# Notebook: an antibody Fv against an Acidiferrobacter acylphosphatase

Target, acylphosphatase from Acidiferrobacter (possibly one domain of it): MGLREEAMGCVRLTVTGTVQGVGFRAYVRDEARRLFITGWVRNRANGSVEVLACGPETALEALTERIAKGPAGAQVMGLEREMADEGRVPESFLVRYDEI

Starting antibody Fv, heavy chain (H:) and light chain (L:): VH: QVQLQQSGTELVMPGASVKMSCKASGYTSSTSVTHWVKQRPGQGLEWIGSIDSDNGQTSHNEKFKGKATLTVDESSSTAYMQLSSLTSEDSAVYFCSRSKDVFLGMDYWGQGTSVTVSS VL: DIVLTQSPAILSVSPGERVSFSCRASQNIKENIHWYQQRTNESPRLIIKYASRKASGIPSRFSGSGSGTDFTLSINSVESEDIADYYCQQSSRMTLTFGGGTKLELK

Every structure and every outcome below was computed by a structure prediction model, and none has been checked at the bench. Residues are numbered sequentially along each chain shown.

## CDR-H3, CDR-L1, CDR-H2 and CDR-L3

The first candidate carried H:F103Y + L:N32L, one edit in CDR-H3 and one in CDR-L1. Predicted binding was reduced, and the parent sequence was kept. The model could not place either residue reliably against the target, before or after the edits. Tyrosine adds a hydroxyl to the phenylalanine ring, while leucine removes the polar amide of asparagine. Either change might have mattered, but no contact shows which.

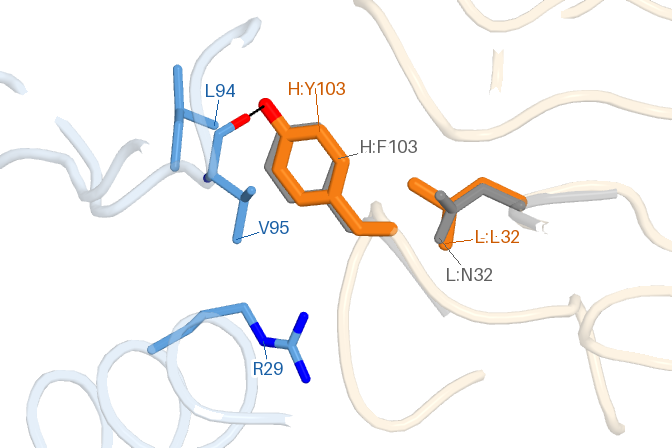
Close-up of H:F103Y + L:N32L with target Arg29, Leu94 and Val95, the old binder laid onto the new pose; the old side chains are gray, the new ones orange and the target's residues blue. Dashes in these pictures mark polar contacts in a single prediction; some don't hold up in repeat predictions, and the text doesn't count them.

The next candidate combined H:S32K in CDR-H1 with H:D52N in CDR-H2. Predicted binding was reduced again, so neither edit was carried forward. Together they made the heavy chain more positive: lysine brought in a charge and asparagine removed a negative one. That shift may have been unfavorable, but with neither residue dependably positioned in either version, the contacts cannot confirm it.

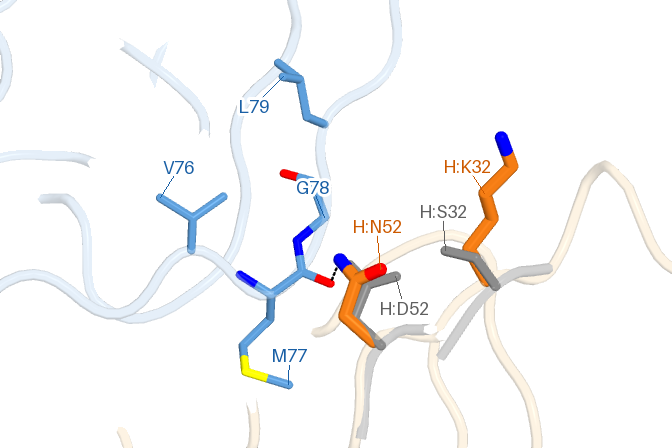
Close-up of H:D52N + H:S32K with target Val76, Met77, Gly78 and Leu79, the old binder laid onto the new pose.

H:K100F then replaced a charged CDR-H3 side chain with an aromatic one. This single edit also reduced predicted binding, and the parent sequence stayed the same. Phenylalanine cannot make the charged or polar interactions open to lysine, which may be part of the reason. No trustworthy contact was modelled for H:Lys100 or H:Phe100, so the explanation remains open.

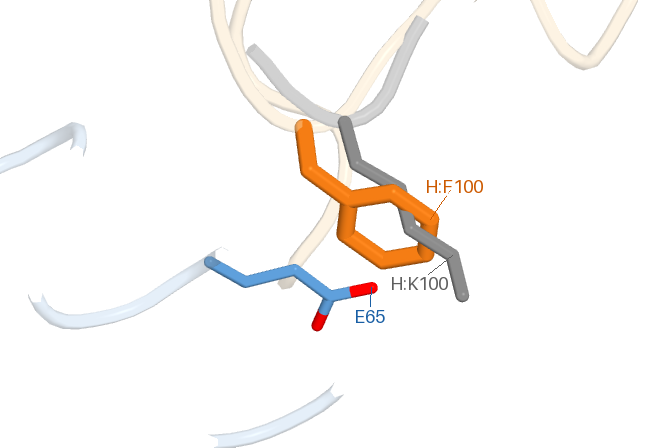
Close-up of H:K100F with target Glu65.

In CDR-L3, L:S92L exchanged a small polar residue for a larger hydrophobic one. The prediction was reduced binding, and L:Ser92 was retained. Losing the hydroxyl may have cost a polar interaction, but the model gave no firm position for this residue with either side chain.

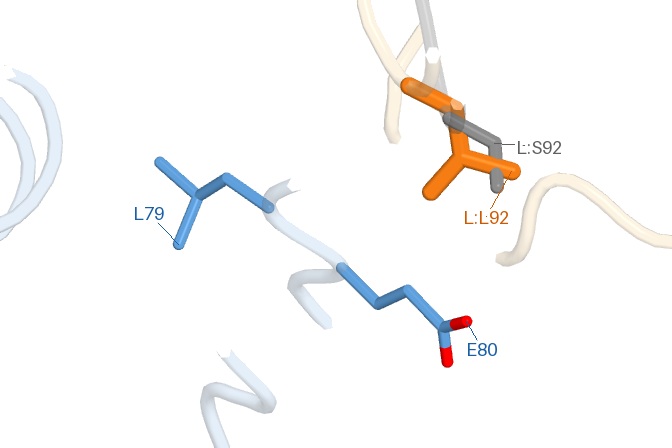
Close-up of L:S92L with target Leu79 and Glu80.

Another candidate paired H:D54S in CDR-H2 with L:N32R in CDR-L1. It too had reduced predicted binding and was set aside. Serine removed a negative charge from the heavy chain, and arginine added a positive one to the light chain. The charge balance may have suffered, but the uncertain placement of both residues leaves the cause unresolved and the two edits unseparated.

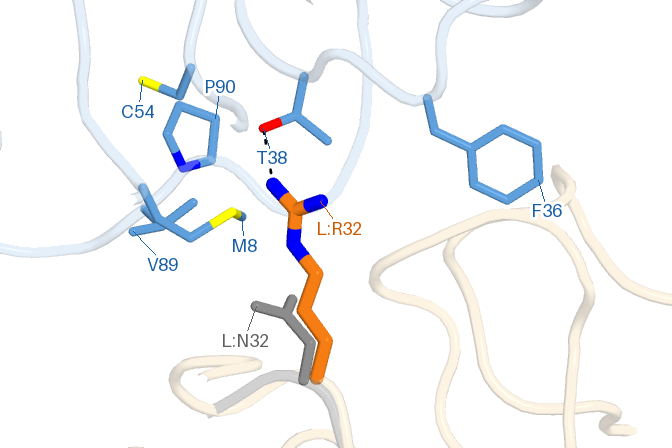
Close-up of L:N32R with target Met8, Phe36, Thr38, Cys54, Val89 and Pro90, the old binder laid onto the new pose.

## CDR-H3 and the light-chain loops

H:K100N + L:M94L came next, changing CDR-H3 and CDR-L3 together. Predicted binding was greatly improved, and both edits entered the parent sequence. Neither position had been placed with confidence before. Now H:Asn100 lay against target Glu65 and hydrogen-bonded to it, while L:Leu94 rested on target Met77 and formed a backbone-to-backbone hydrogen bond with it. Asparagine's polarity suits a glutamate neighbor, but lysine's charge might have suited it too, so simple chemistry does not explain the size of the gain. Nor can the gain be divided between the edits.

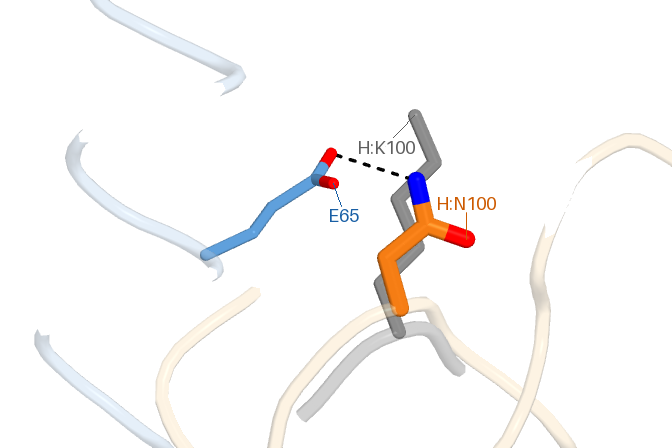
Close-up of H:K100N with target Glu65.

From this new parent sequence, H:T31D + L:R53E placed an acidic residue in CDR-H1 and reversed a charge in CDR-L2. Predicted binding was strongly reduced, and both edits were dropped. H:Thr31 had made no lasting target contact. L:Arg53 had formed salt bridges with target Glu57 and Glu61, although it also sat near the like-charged target Arg81. Neither new residue was confidently placed. Giving up the two salt bridges may have contributed, but the pair does not show whether L:R53E was harmful by itself.

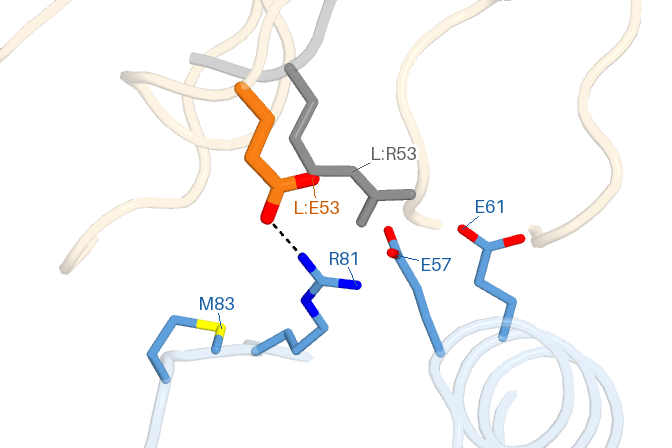
Close-up of L:R53E with target Glu57, Glu61, Arg81 and Met83.

L:I29V made a small change in CDR-L1, trimming one hydrophobic side chain to a slightly smaller one. Predicted binding was reduced, and L:Ile29 was kept. Neither residue held a lasting contact with the target, so the interface does not account for the result. A subtle effect on packing within the antibody is possible, but nothing here demonstrates it.

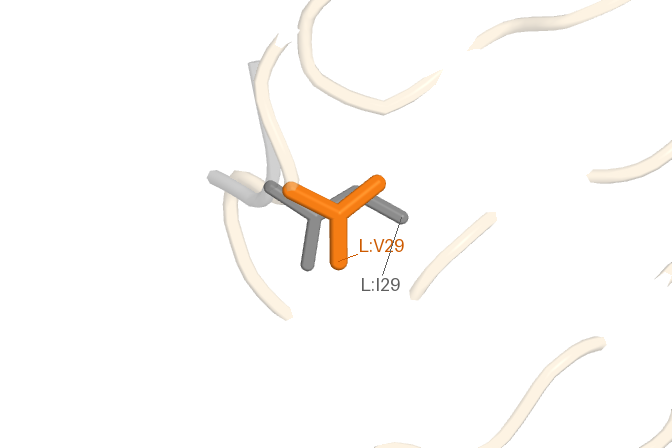
Close-up of L:I29V, with no target residue close enough to be drawn.

The candidate H:N100K + L:E31S returned lysine to CDR-H3 and shortened an acidic side chain in CDR-L1. Predicted binding was strongly reduced, leaving the parent sequence as before. H:Asn100 had contacted and hydrogen-bonded to target Glu65, while L:Glu31 had lain against target Glu82. Confidence in both placements was lost. Serine is smaller than glutamate and reaches less far, which may have weakened the CDR-L1 contact, but the share due to each edit is unknown.

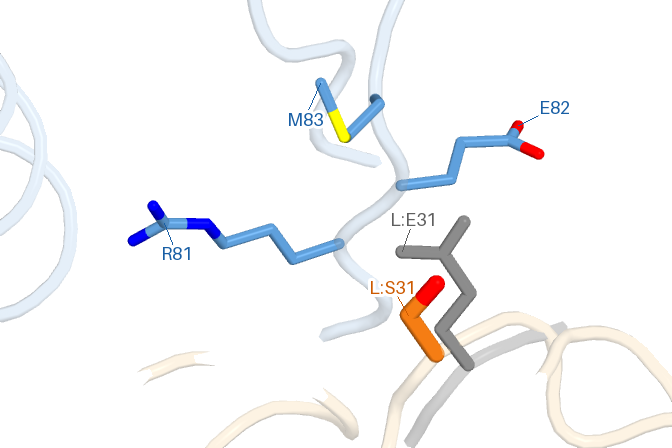
Close-up of L:E31S with target Arg81, Glu82 and Met83.

## CDR-H3, CDR-L3 and the CDR-H2/CDR-L2 pair

H:D101Y changed an acidic CDR-H3 residue to a large aromatic one. Predicted binding was improved, and the edit joined the parent sequence. H:Asp101 had touched target Glu65 and Ala68; H:Tyr101 kept those neighbors and also reached target Thr64 and Leu79. The likely reason is that tyrosine offered more surface for packing and removed a negative charge from beside target Glu65. As the only edit, it can be credited with the predicted gain.

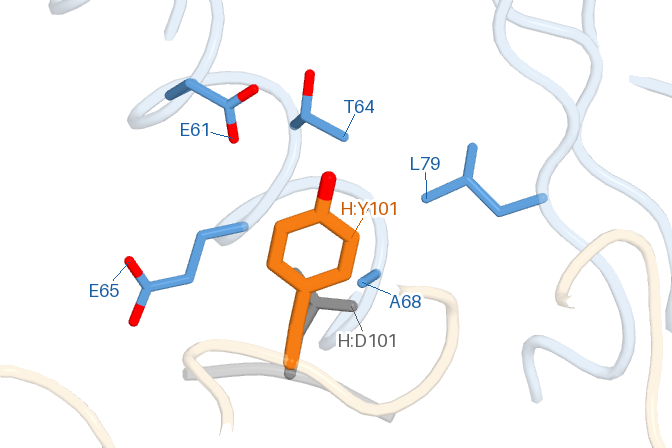
Close-up of H:D101Y with target Glu61, Thr64, Glu65, Ala68 and Leu79.

L:R93H then altered a basic residue in CDR-L3. Predicted binding was strongly reduced, and L:Arg93 was retained. The arginine had only grazed target Met77 and Gly78, and the histidine had no dependable position. Histidine is shorter and usually carries less positive charge, which may have hurt, but such slight earlier contacts do not explain so large a loss.

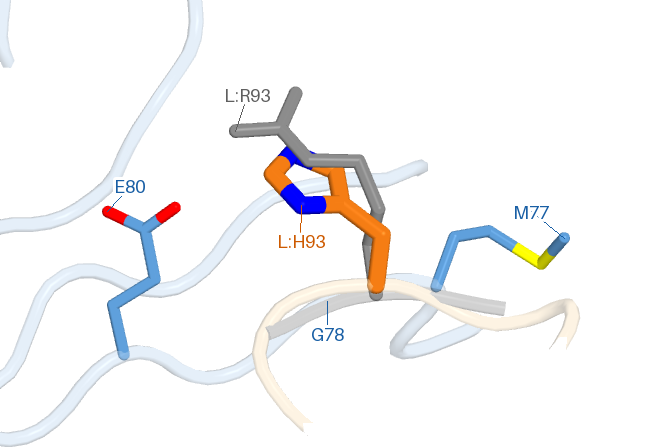
Close-up of L:R93H with target Met77, Gly78 and Glu80, the variant laid onto the earlier design's pose.

The next candidate joined H:S53P in CDR-H2 to L:R53E, the CDR-L2 edit seen earlier with H:T31D. This time predicted binding was improved, and both edits were carried forward. L:Arg53 had paired with target Glu57 while sitting near target Arg81; L:Glu53 instead formed a salt bridge with target Arg81. Replacing a like-charge approach with an attraction is a plausible benefit.

At H:53, neither serine nor proline held a lasting target contact. Elsewhere, a hydrogen bond from H:Ser32 to target Lys69 disappeared, as did the close approach of H:Asp54 to like-charged target Glu65. The gain belongs to the pair, but it shows that L:Glu53 can be tolerated in a favorable design.

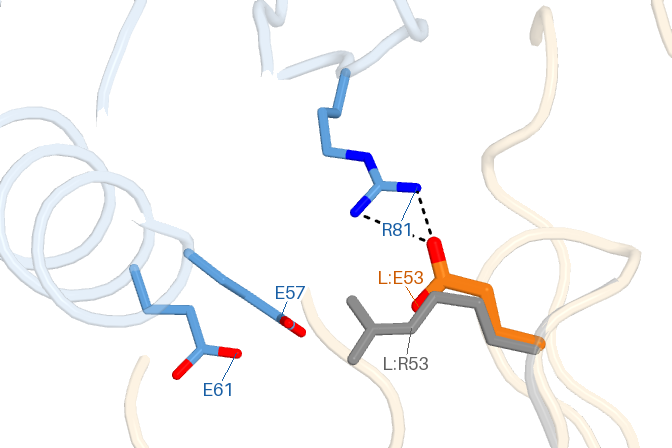
Close-up of L:R53E with target Glu57, Glu61 and Arg81.

## CDR-L1, CDR-L3, CDR-H2 and heavy-chain position 101

L:E31K + L:L94F edited two light-chain loops at once. Predicted binding was strongly reduced, and neither edit was kept. L:Glu31 had lain against target Glu82, and its side chain had hydrogen-bonded to the backbone of target Met83. L:Leu94 had contacted target Met77 and shared a backbone-to-backbone hydrogen bond with it. Both replacements lacked a confident placement. Phenylalanine's larger, rigid ring may have fitted poorly where leucine had been, but the double edit does not isolate that effect.

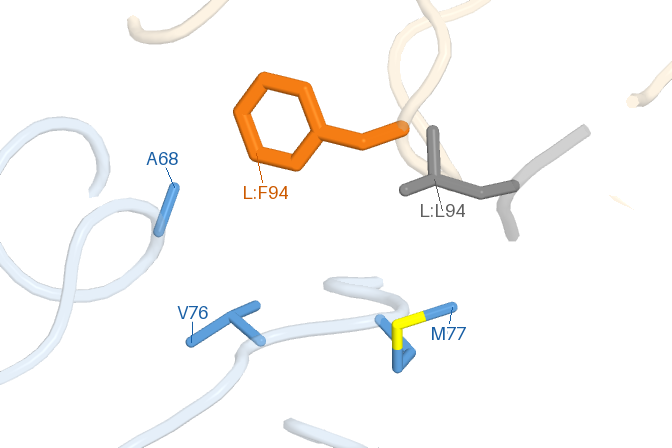
Close-up of L:L94F with target Ala68, Val76 and Met77.

H:Y101N + L:S91L put a small polar residue in CDR-H3 and a larger hydrophobic one in CDR-L3. The result was strongly reduced predicted binding, so the parent sequence was unchanged. H:Tyr101 had covered target Thr64, Glu65, Ala68 and Leu79, whereas H:Asn101 touched only target Glu61. Position L:91 made just a glancing contact with target Leu79 in both versions.

Nearby, H:Phe103 gained contact with target Ala68 but lost target Met77 and Gly78, and L:Lys30 lost its hydrogen bond to target Thr14. The smaller side chain at H:101 probably left less packing surface, though L:S91L may also have contributed.

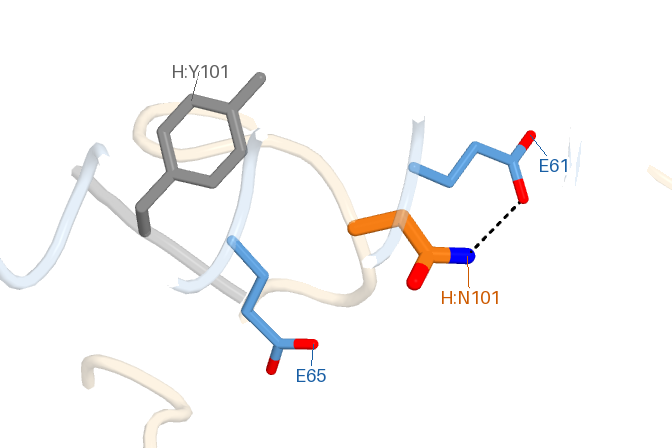
Close-up of H:Y101N with target Glu61 and Glu65, the old binder laid onto the new pose.

H:D52Y + L:L94F brought an aromatic residue into CDR-H2 and again placed phenylalanine in CDR-L3. Predicted binding was strongly reduced, and both edits were left out. H:Asp52 had formed a salt bridge with target Lys69, an attraction that uncharged tyrosine cannot replace. L:Leu94 had kept its contact and backbone pairing with target Met77. Neither replacement was reliably positioned. Losing the charge pair is a likely contributor, but the damage cannot be divided between the edits.

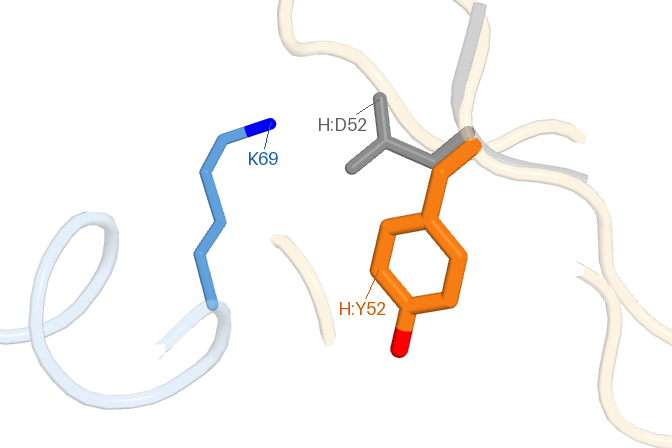
Close-up of H:D52Y with target Lys69, the variant laid onto the earlier design's pose.

H:Y101G + L:S92T removed the CDR-H3 aromatic side chain and added a methyl group in CDR-L3. Predicted binding was strongly reduced, so H:Tyr101 and L:Ser92 remained. The tyrosine had covered target Thr64, Glu65, Ala68 and Leu79, a surface glycine has no side chain to fill. L:Ser92 had made a backbone-to-backbone hydrogen bond with target Leu79, and it had both touched and hydrogen-bonded to target Glu80. Neither new residue was confidently placed. Lost aromatic packing is a reasonable inference, but threonine's part is unresolved.

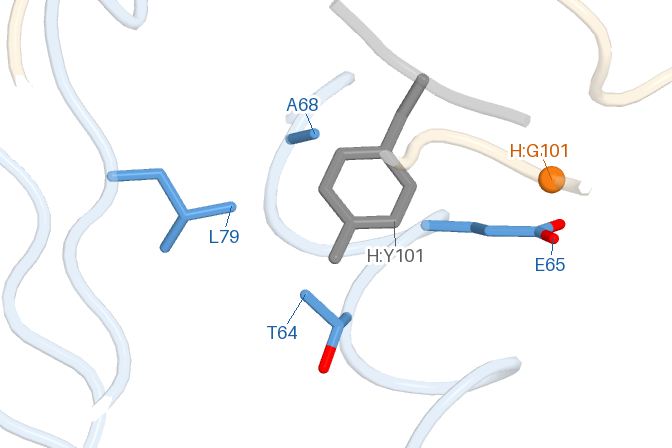
Close-up of H:Y101G with target Thr64, Glu65, Ala68 and Leu79, the variant laid onto the earlier design's pose.

H:Y101F + L:L94K kept an aromatic ring in CDR-H3 while giving CDR-L3 a long, charged side chain. Predicted binding was essentially unchanged, and the parent sequence was retained. H:Phe101 touched the same four target residues as H:Tyr101. L:Lys94 preserved both the contact and the backbone-to-backbone hydrogen bond with target Met77.

H:Phe103 also gained contact with target Ala68, while L:Glu53 came near like-charged target Glu57. The aromatic ring at H:101 may matter more than its hydroxyl, although opposing effects from the two edits could have canceled.

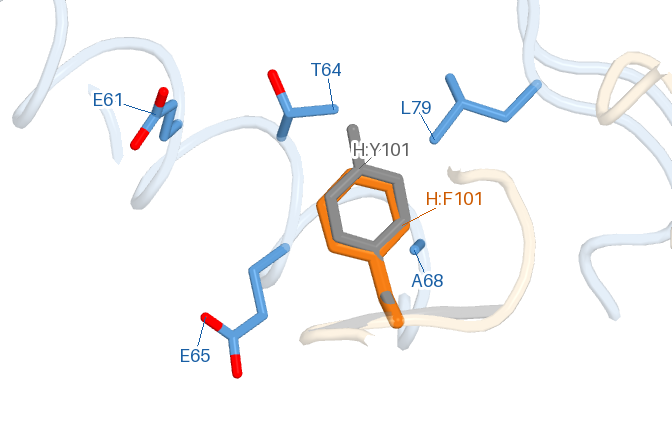
Close-up of H:Y101F with target Glu61, Thr64, Glu65, Ala68 and Leu79.

## The assembled interface

The best design was the parent sequence carrying H:K100N, L:M94L, H:D101Y, H:S53P and L:R53E. Its predicted binding was greatly improved over the starting antibody, and its interface was modelled with confidence.

Best design, heavy and light chains: VH: QVQLQQSGTELVMPGASVKMSCKASGYTSSTSVTHWVKQRPGQGLEWIGSIDPDNGQTSHNEKFKGKATLTVDESSSTAYMQLSSLTSEDSAVYFCSRSNYVFLGMDYWGQGTSVTVSS VL: DIVLTQSPAILSVSPGERVSFSCRASQNIKENIHWYQQRTNESPRLIIKYASEKASGIPSRFSGSGSGTDFTLSINSVESEDIADYYCQQSSRLTLTFGGGTKLELK

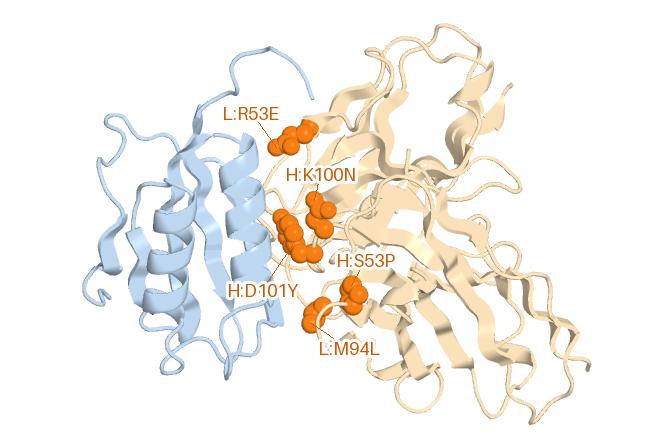
The whole final complex, with the target pale blue, the binder pale orange and the side chains that differ from the start shown as orange spheres.

## What this target wants from a binder

The predictions favor an aromatic residue at H:101, where tyrosine covered target Thr64, Glu65, Ala68 and Leu79. Phenylalanine kept those contacts; aspartate was less favorable, and asparagine and glycine appeared only in strongly reduced pairs. Beside it, H:Phe103 supplied hydrophobic contact with target Val76, Met77, Gly78 and Leu79. At H:100, asparagine is favored next to target Glu65, while phenylalanine and a return to lysine are best avoided, the latter with some doubt because it was paired.

Charge should be matched locally. Acidic H:Asp52 and H:Asp54 both formed salt bridges with target Lys69, and edits that removed either charge came in less favorable pairs. L:Glu53 suited target Arg81 in the final design, but its earlier failure alongside H:T31D shows that context matters. L:Lys30 paired with target Glu80 and Glu82 and hydrogen-bonded to target Thr14. L:Arg93 formed a salt bridge with target Glu80 in the final model, and histidine there was strongly unfavorable.

The remaining light-chain contacts favor polar groups and accessible backbone. The side chains of L:Glu31 and L:Asn32 hydrogen-bonded to the backbones of target Met83 and Arg81, respectively, while L:Tyr50 lay against target Arg81. Small, polar L:Ser92 served target Leu79 and Glu80; leucine there was unfavorable, and threonine remains uncertain. At L:94, leucine worked well and lysine was tolerated in a pair, so the position does not strictly require a hydrophobic side chain. Phenylalanine is a poor bet there, though both of its trials included another edit.

Overall, the predictions favor aromatic packing from CDR-H3, acidic CDR-H2 residues facing target Lys69, and a light chain that matches the target's alternating charges while preserving its backbone hydrogen bonds.